Mutating a minibinder against a bacterial HEPN domain-containing protein

The target is a bacterial HEPN domain-containing protein: MLAALQRPWAREGQRSTMIDVEKQVAYWRDGAKEDWEVAQELVDRGRTRHGLFFGHLALEKLLKAHVCRAIQDLAPRTHALLRLAESAGLALSATHREFVARFDRYQLEGRYPSTLSAPPTLEVAKREMQAAREVVEWLTERL

The starting minibinder is: MAFSSFEEFLEEIEASGLDEEKQEFAREFLKEFKNSDDEELIARAARRLLADDYEDDFYDLLNR

Predicted structure:
């Protein structure tokens, strides 16, 4: 039996009004934290493309935590950071809004063509991760 | 641990519920780092990808 099939809040088919929202929030928040740690380690080792992918995943999950709390329901299945921020009713600064929109380039489903482009340089990746950290901290404080 | 570890993760990916895009990404990811000193970090990243698949599948079912 796969561990992934043992998430009771999703498995019991509970209606949206009976979903344990705080368990959903914790699930997304904790996953975001783990992915963020992986992202930082990957970039620090020069694995810039993969590190930025995990950085995007971390932001996506943190935003899904915000959406769950805001709508009191399951987060939507989208990888688009700006759509998630809008669904959560978050008032992003213009700087943060522009960043999350461009950071979508690092997601898996935007895969065309990660195999064709040179990976970001370490300098670029660290700058992107620094900008991502500002958004991560802002989101974490407001969760 | 290096080569047998990669083969074990490839088997887990094939046995997983990951969609084809995530399986392809995981294979390319592991292939790039097969001979690197980063094996433990790679294994940890791969396990994070495997854990992620559950939410996509279940939320899709619940939202139909």

None of these binders has been made or tested, so every structure and binding effect described here is computed rather than measured.

What does p.Phe29His/p.Arg44Thr do to the starting binder? The mutant is predicted to bind more weakly, so the start remains the running best. Phe29, in the binder's helix 2, originally rests against target Leu42 and His50, while Arg44, in helix 3, forms a salt bridge with target Glu41. The mutant cannot be placed reliably on the target. A more polar ring and a lost charge could each be responsible.

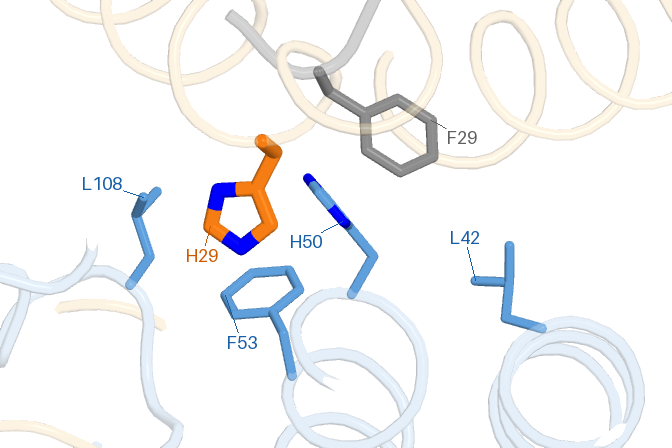
The p.Phe29His site near target Leu42, His50 and Phe53, with the old side chain gray, the new one orange and target residues blue. Each close-up shows one of several predicted models, with close polar atoms joined by dashes; some don't hold up in repeat predictions, and the text doesn't count them.

How does p.Phe33Leu/p.Tyr54Lys fare? It comes out ahead in the prediction, and both mutations are carried forward. In helix 2, Phe33 touches only target Arg47, whereas leucine also reaches target Leu42 and His50. In helix 3, Tyr54 meets target Leu5, but lysine finds no lasting partner. The binder shifts: its Phe29 gains target Phe54, and its Glu32 hydrogen-bonds to target His50 as its Phe25 leaves that residue. Leucine may allow a snugger fit, though neither mutation is tried alone.

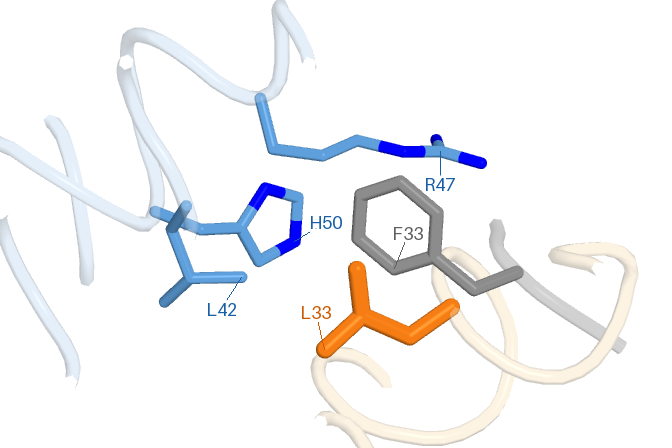
The p.Phe33Leu site with target Leu42, Arg47 and His50.

Does removing a helix 3 charge with p.Glu55Gln matter? Predicted binding is about the same, and the running best stands. Glutamate and glutamine both lie against target Trp28, which suggests that this contact needs no charge. Elsewhere, binder Leu33 slips away from target His50 at no evident cost.

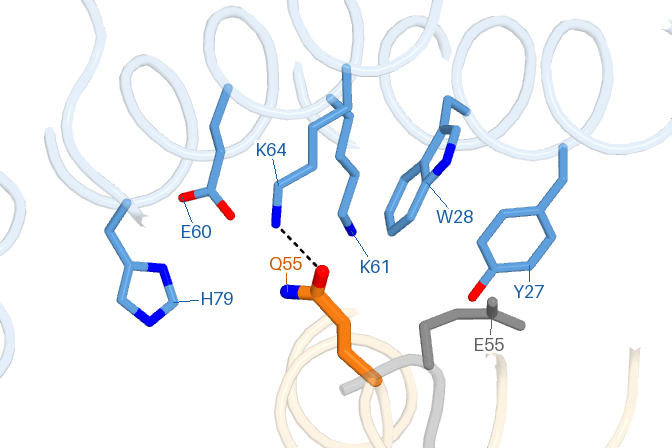
The p.Glu55Gln site, with target residues including Tyr27, Trp28 and Lys61.

What follows from p.Arg44Ala/p.Ala45Met, at adjacent helix 3 positions? Predicted binding is far weaker, and the pair is dropped. In the running best, Arg44 lies along target Val38 and pairs with target Glu41, while Ala45 sits against target Phe54. No dependable binding arrangement emerges for the mutant. Alanine cannot make the salt bridge, and methionine may be too large for the space beside Phe54, but the two effects cannot be separated.

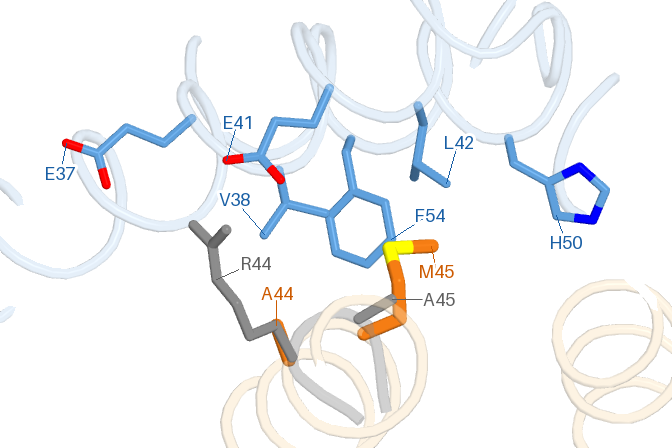
The p.Arg44Ala/p.Ala45Met sites near target Val38, Glu41 and Phe54.

What happens with p.Ser36Met, in the loop between the binder's helices 2 and 3? This mutant is predicted to bind more tightly and becomes the running best. Serine only grazes target Arg47, whereas methionine settles against target Leu42, Arg45 and Arg47. Its long, nonpolar side chain probably suits the leucine and the hydrocarbon stems of the arginines. Farther away, binder Leu49 gains contact with target Phe53 and binder Asp53 pairs with target Arg111, although binder Asp52 now lies near the like charge of target Glu60.

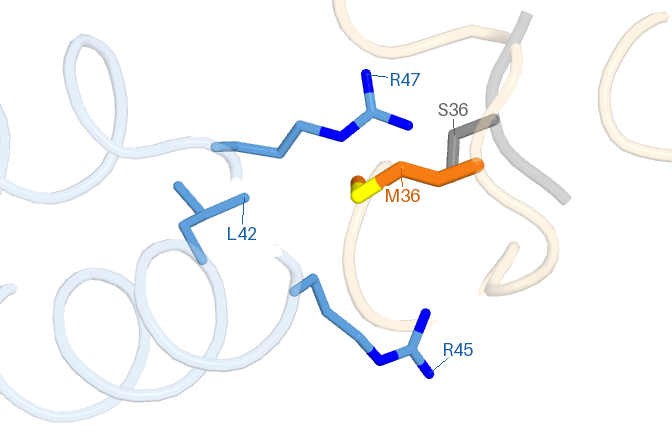
The p.Ser36Met site with target Leu42, Arg45 and Arg47.

How does p.Glu55Asp/p.Phe58Trp compare? It comes out level in the prediction and is not kept. Glu55 leans on target Tyr27 and Trp28, while the shorter aspartate instead hydrogen-bonds to Tyr27. Neither ring at binder position 58 holds a contact, and binder Tyr59 loses target Leu74. The hydrogen bond may roughly offset the lost packing.

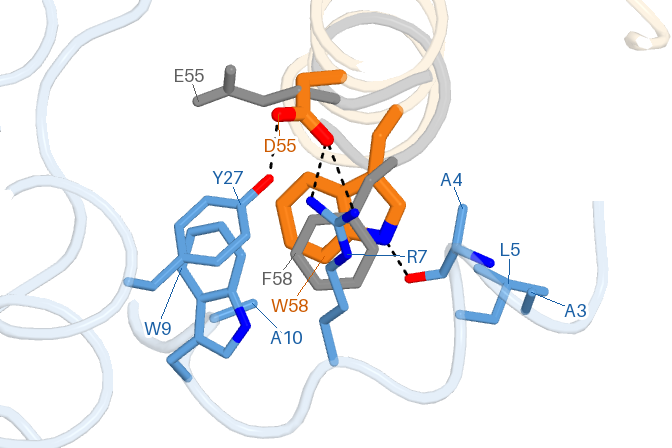
The p.Glu55Asp/p.Phe58Trp sites, with target residues including Leu5, Arg7 and Tyr27.

What is the effect of p.Ala43Val, in helix 3? Predicted binding hardly changes, so alanine stays. Neither side chain engages the target consistently, so the extra nonpolar bulk presumably has nothing there to cover. Binder Arg48 loses its packing against target Asp35 without apparent consequence.

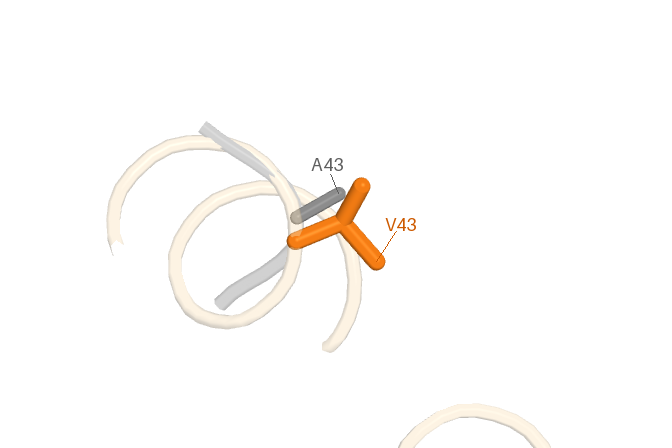
The p.Ala43Val site, with no target residue near enough to draw.

Where does the double aromatic swap p.Phe25Tyr/p.Tyr59Trp land? It falls far behind in the prediction and is discarded. Phe25, in helix 2, nestles against target Phe53, Gly110 and Arg111. Tyrosine hydrogen-bonds to the backbone of the latter two but leaves Phe53. Tyr59, in helix 3, touches target Trp28, Leu74 and Arg77 and hydrogen-bonds to the backbone of target Ala75, and tryptophan keeps none of this. Binder Asp53 also loses its salt bridge. The new hydrogen bonds apparently cannot repay these combined losses.

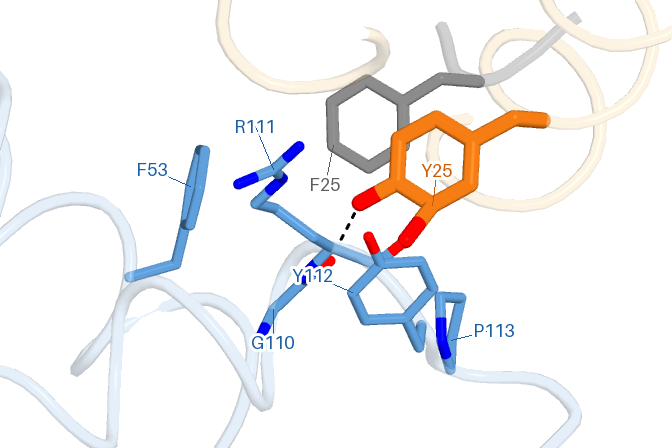
The p.Phe25Tyr site near target Phe53, Gly110 and Arg111.

What about p.Phe29Tyr/p.Met36Gln? The mutant is predicted to bind far worse, leaving the running best in place. Phe29 ordinarily sits among target His50, Phe53 and Phe54, with a backbone hydrogen bond to His50, and Met36 covers target Leu42, Arg45 and Arg47. The mutant's placement is too uncertain to give contacts. Both mutations put polar groups where nonpolar side chains were packed, a plausible cause at either site.

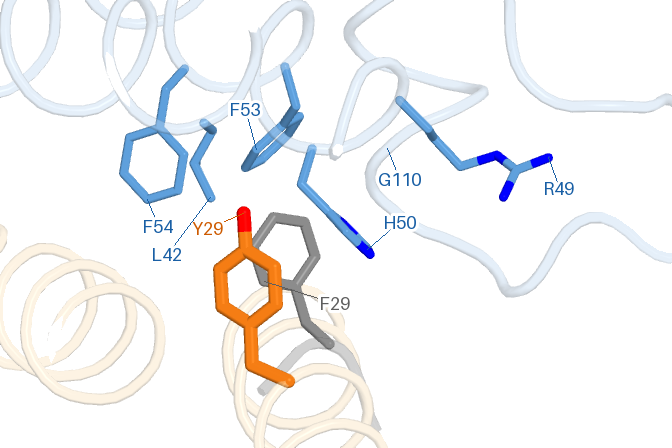
The p.Phe29Tyr site near target His50, Phe53 and Phe54.

How does helix 3 respond to p.Arg48Gln/p.Leu49Ile? Predicted binding stays about level, and neither mutation is retained. Arg48 forms a salt bridge with target Asp35 and hydrogen-bonds to the backbone of target Gly31, but lies near the positive target Lys61. Glutamine keeps the packing against target Glu34, Asp35 and Phe54 and hydrogen-bonds to Asp35. Isoleucine at binder position 49 trades target Phe53 for Phe54. Among other changes, binder Arg44 gains a salt bridge to target Glu34 while binder Asp52 loses its bridge to Lys61, so gains and losses may cancel.

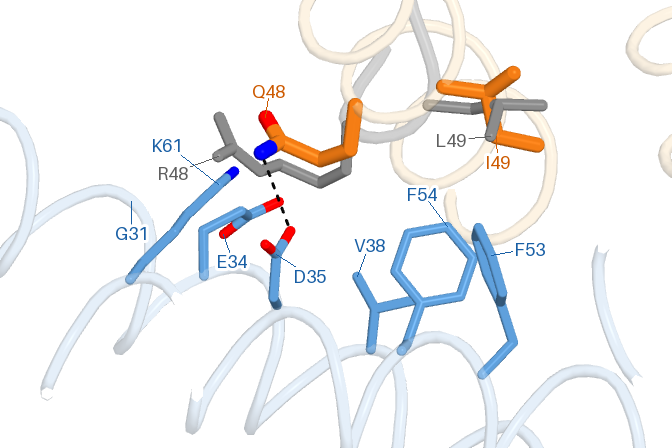
The p.Arg48Gln/p.Leu49Ile sites near target Glu34, Asp35, Phe53 and Phe54.

What does p.Leu41His/p.Asp53Tyr do in the same helix? Predicted binding is much weaker, so the running best holds. Leu41 fits against target Glu41, Leu42 and Arg45, whereas histidine hydrogen-bonds to that glutamate but loses Leu42. Tyrosine at binder position 53 exchanges a salt bridge with target Arg111 for contact with target Glu109. The binder shifts, and its Phe25 also loses Arg111. The missing nonpolar contact, the missing charge pair or both could be to blame.

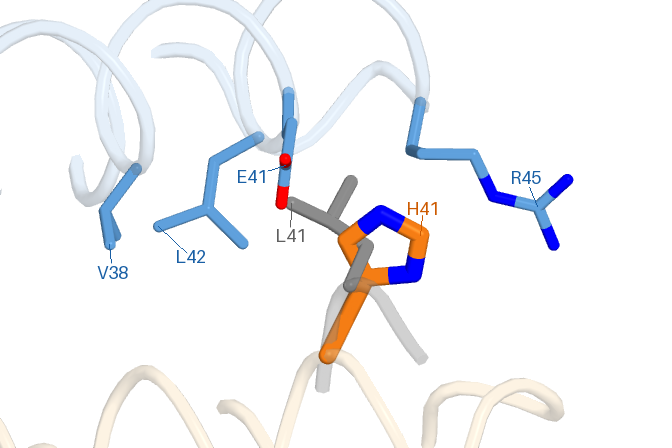
The p.Leu41His site with target Val38, Glu41, Leu42 and Arg45.

Does p.Phe58Trp make a difference on its own? It is predicted to bind about as well as the running best and is not adopted. As in the earlier double mutant, neither ring at this helix 3 position has a stable target partner, which probably explains the indifference.

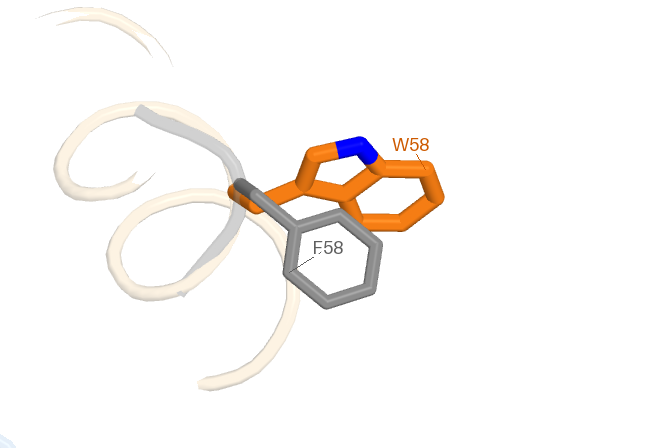
The p.Phe58Trp site, with no target residue within drawing range.

How does p.Phe25Leu/p.Asp38Gln turn out? The prediction puts it far behind, and it is set aside. Phe25 supplies a broad ring to target Phe53, Gly110 and Arg111, and Asp38, in the binder's loop, makes a salt bridge with target Arg45. The mutant yields no trustworthy model of the complex. Leucine may fill the ring's place poorly, and neutral glutamine cannot keep the charge pair, but their shares are unknown.

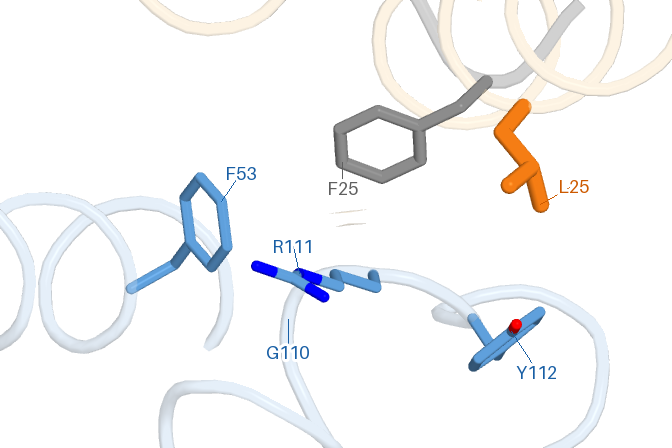
The p.Phe25Leu site with target Phe53, Gly110, Arg111 and Tyr112.

What comes of p.Lys22Tyr/p.Met36Asp? It is predicted to bind worse and is not carried forward. In helix 2, replacing Lys22 removes a positive charge near target Arg77, though the tyrosine only brushes target Arg111. Aspartate at binder position 36 forms salt bridges with target Arg45 and Arg47 but gives up methionine's packing, including that against target Leu42. Binder Leu49 also moves from target Phe53 to Phe54. Alongside the serine and glutamine versions, this suggests that nonpolar coverage matters more at position 36 than matching charge, though the second mutation clouds the comparison.

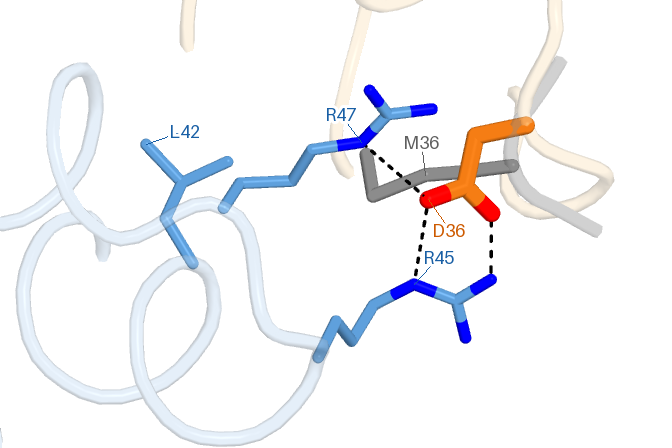
The p.Met36Asp site with target Leu42, Arg45 and Arg47.

What does p.Arg64Gln change at the binder's C terminus? Predicted binding is essentially unaltered, and arginine stays. Neither residue keeps hold of the target, so this charge seems to contribute little to the interface.

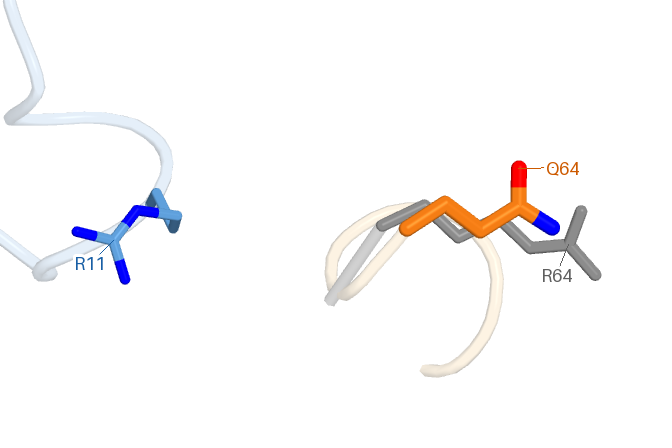
The p.Arg64Gln site with target Arg11.

How do the nonpolar swaps in p.Leu33Val/p.Leu41Ile fare? The mutant is predicted to bind far more weakly, so both leucines remain. Both touch target Leu42, with Leu33 also meeting target Arg47 and His50, and Leu41 meeting target Glu41 and Arg45. Where the mutant would sit is unclear. Valine and isoleucine branch closer to the backbone than leucine and favor helices less, so shape or helix stability may matter at one or both sites.

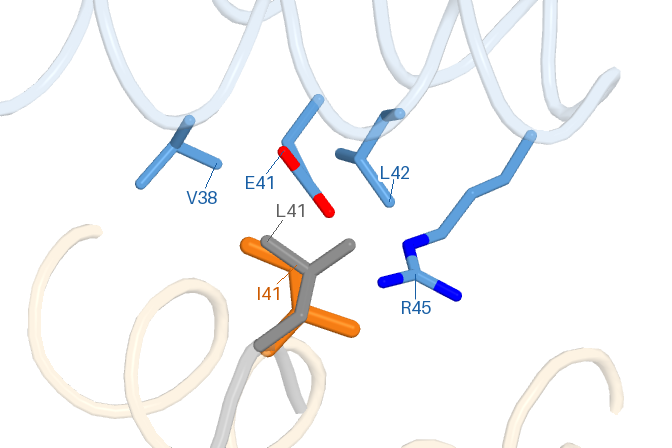
The p.Leu41Ile site with target Val38, Glu41, Leu42 and Arg45.

What is the result of p.Phe25Tyr/p.Leu62Tyr? It comes out behind in the prediction and is dropped. Tyrosine at binder position 25 touches target Tyr112 in place of Phe53, Gly110 and Arg111. Near the end of helix 3, Leu62 scarcely reaches target Leu74, whereas tyrosine lies against both Leu74 and target Ile19. Binder Asp52 loses its salt bridge to target Lys61. Both mutants carrying Tyr25 lose that position's contact with Phe53, which points to the added hydroxyl as a liability without isolating it.

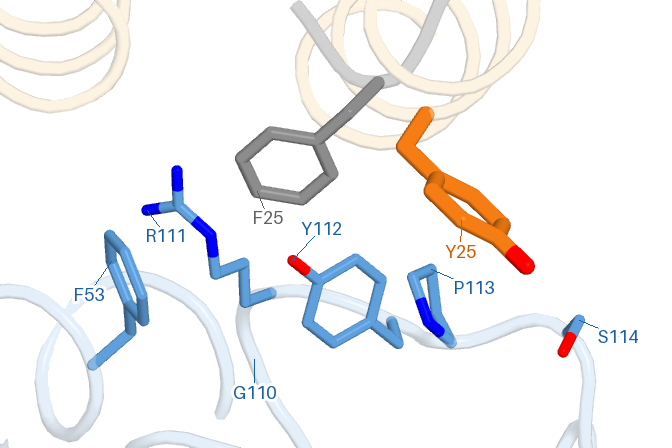
The p.Phe25Tyr site near target Phe53, Arg111 and Tyr112.

How does p.Ala51Ile/p.Asp52Ser, in helix 3, compare? Predicted binding is stronger, and this mutant becomes the running best. Ala51 has no regular target partner, and isoleucine only skims target Tyr27. Asp52 pairs with target Lys61 but sits near the negative target Glu60. Serine retains aspartate's contact with target Leu57 and hydrogen-bonds to Lys61, while binder Glu55 takes up a salt bridge with that lysine. Easing repulsion while keeping Lys61 partnered may explain the gain, although a contribution from isoleucine cannot be excluded.

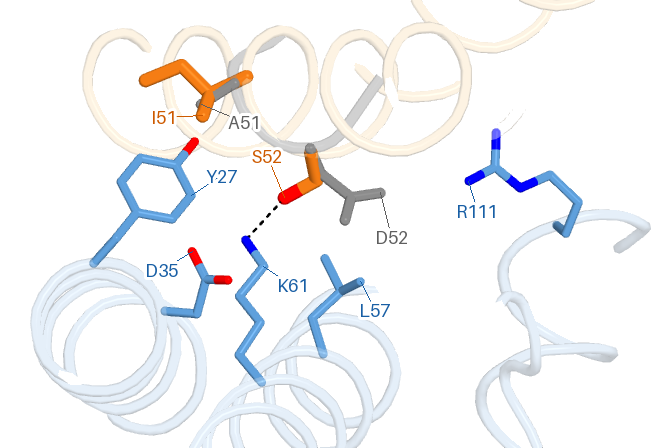
The p.Ala51Ile/p.Asp52Ser sites near target Tyr27, Leu57 and Lys61.

The best design overall carries p.Phe33Leu/p.Ser36Met/p.Ala51Ile/p.Asp52Ser/p.Tyr54Lys and is predicted to bind far better than the start, with a confidently modelled interface: MAFSSFEEFLEEIEASGLDEEKQEFAREFLKELKNMDDEELIARAARRLLISDKEDDFYDLLNR

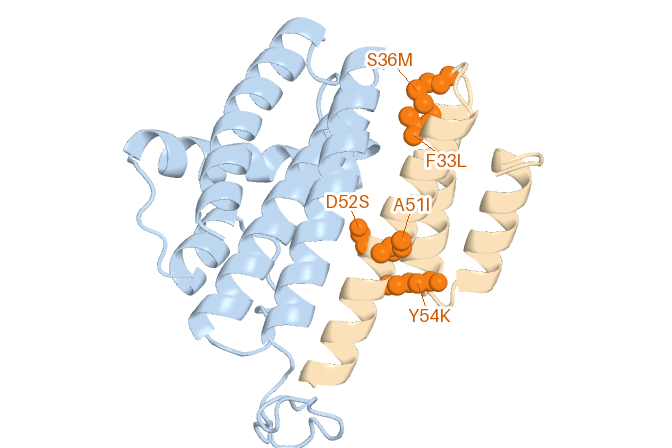
The whole final complex, with the target pale blue, the binder pale orange and side chains that differ from the start as orange spheres.

Against this target, the predictions favor a closely fitted nonpolar core. Binder Phe25, Phe29, Ala45 and Leu49 cover the target surface around His50, Phe53 and Phe54, while binder Leu33, Met36 and Leu41 surround target Leu42 and the neighboring arginines. The preferred side chains are plain aromatic rings at 25 and 29, leucines at 33 and 41, a small residue at 45 and a long nonpolar one at 36. Only the benefit of Met36 is isolated by a single mutation, and the other preferences are inferred from pairs.

Around that core, the predictions favor complementary polar groups: binder Asp38, Arg44, Asp53 and Glu55 pair with target Arg45, Glu41, Arg111 and Lys61, respectively, and a small neutral hydrogen-bonding residue suits binder position 52. Binder Tyr59 adds packing against target Trp28, Leu74 and Arg77. The mutations tried at binder positions 43, 48, 49, 55, 58 and 64 make little predicted difference. The predictions argue against polar groups in the core, branching near the backbone in place of the leucines at 33 and 41, extra bulk at 45 or 59, and giving up core packing for a new hydrogen bond or salt bridge.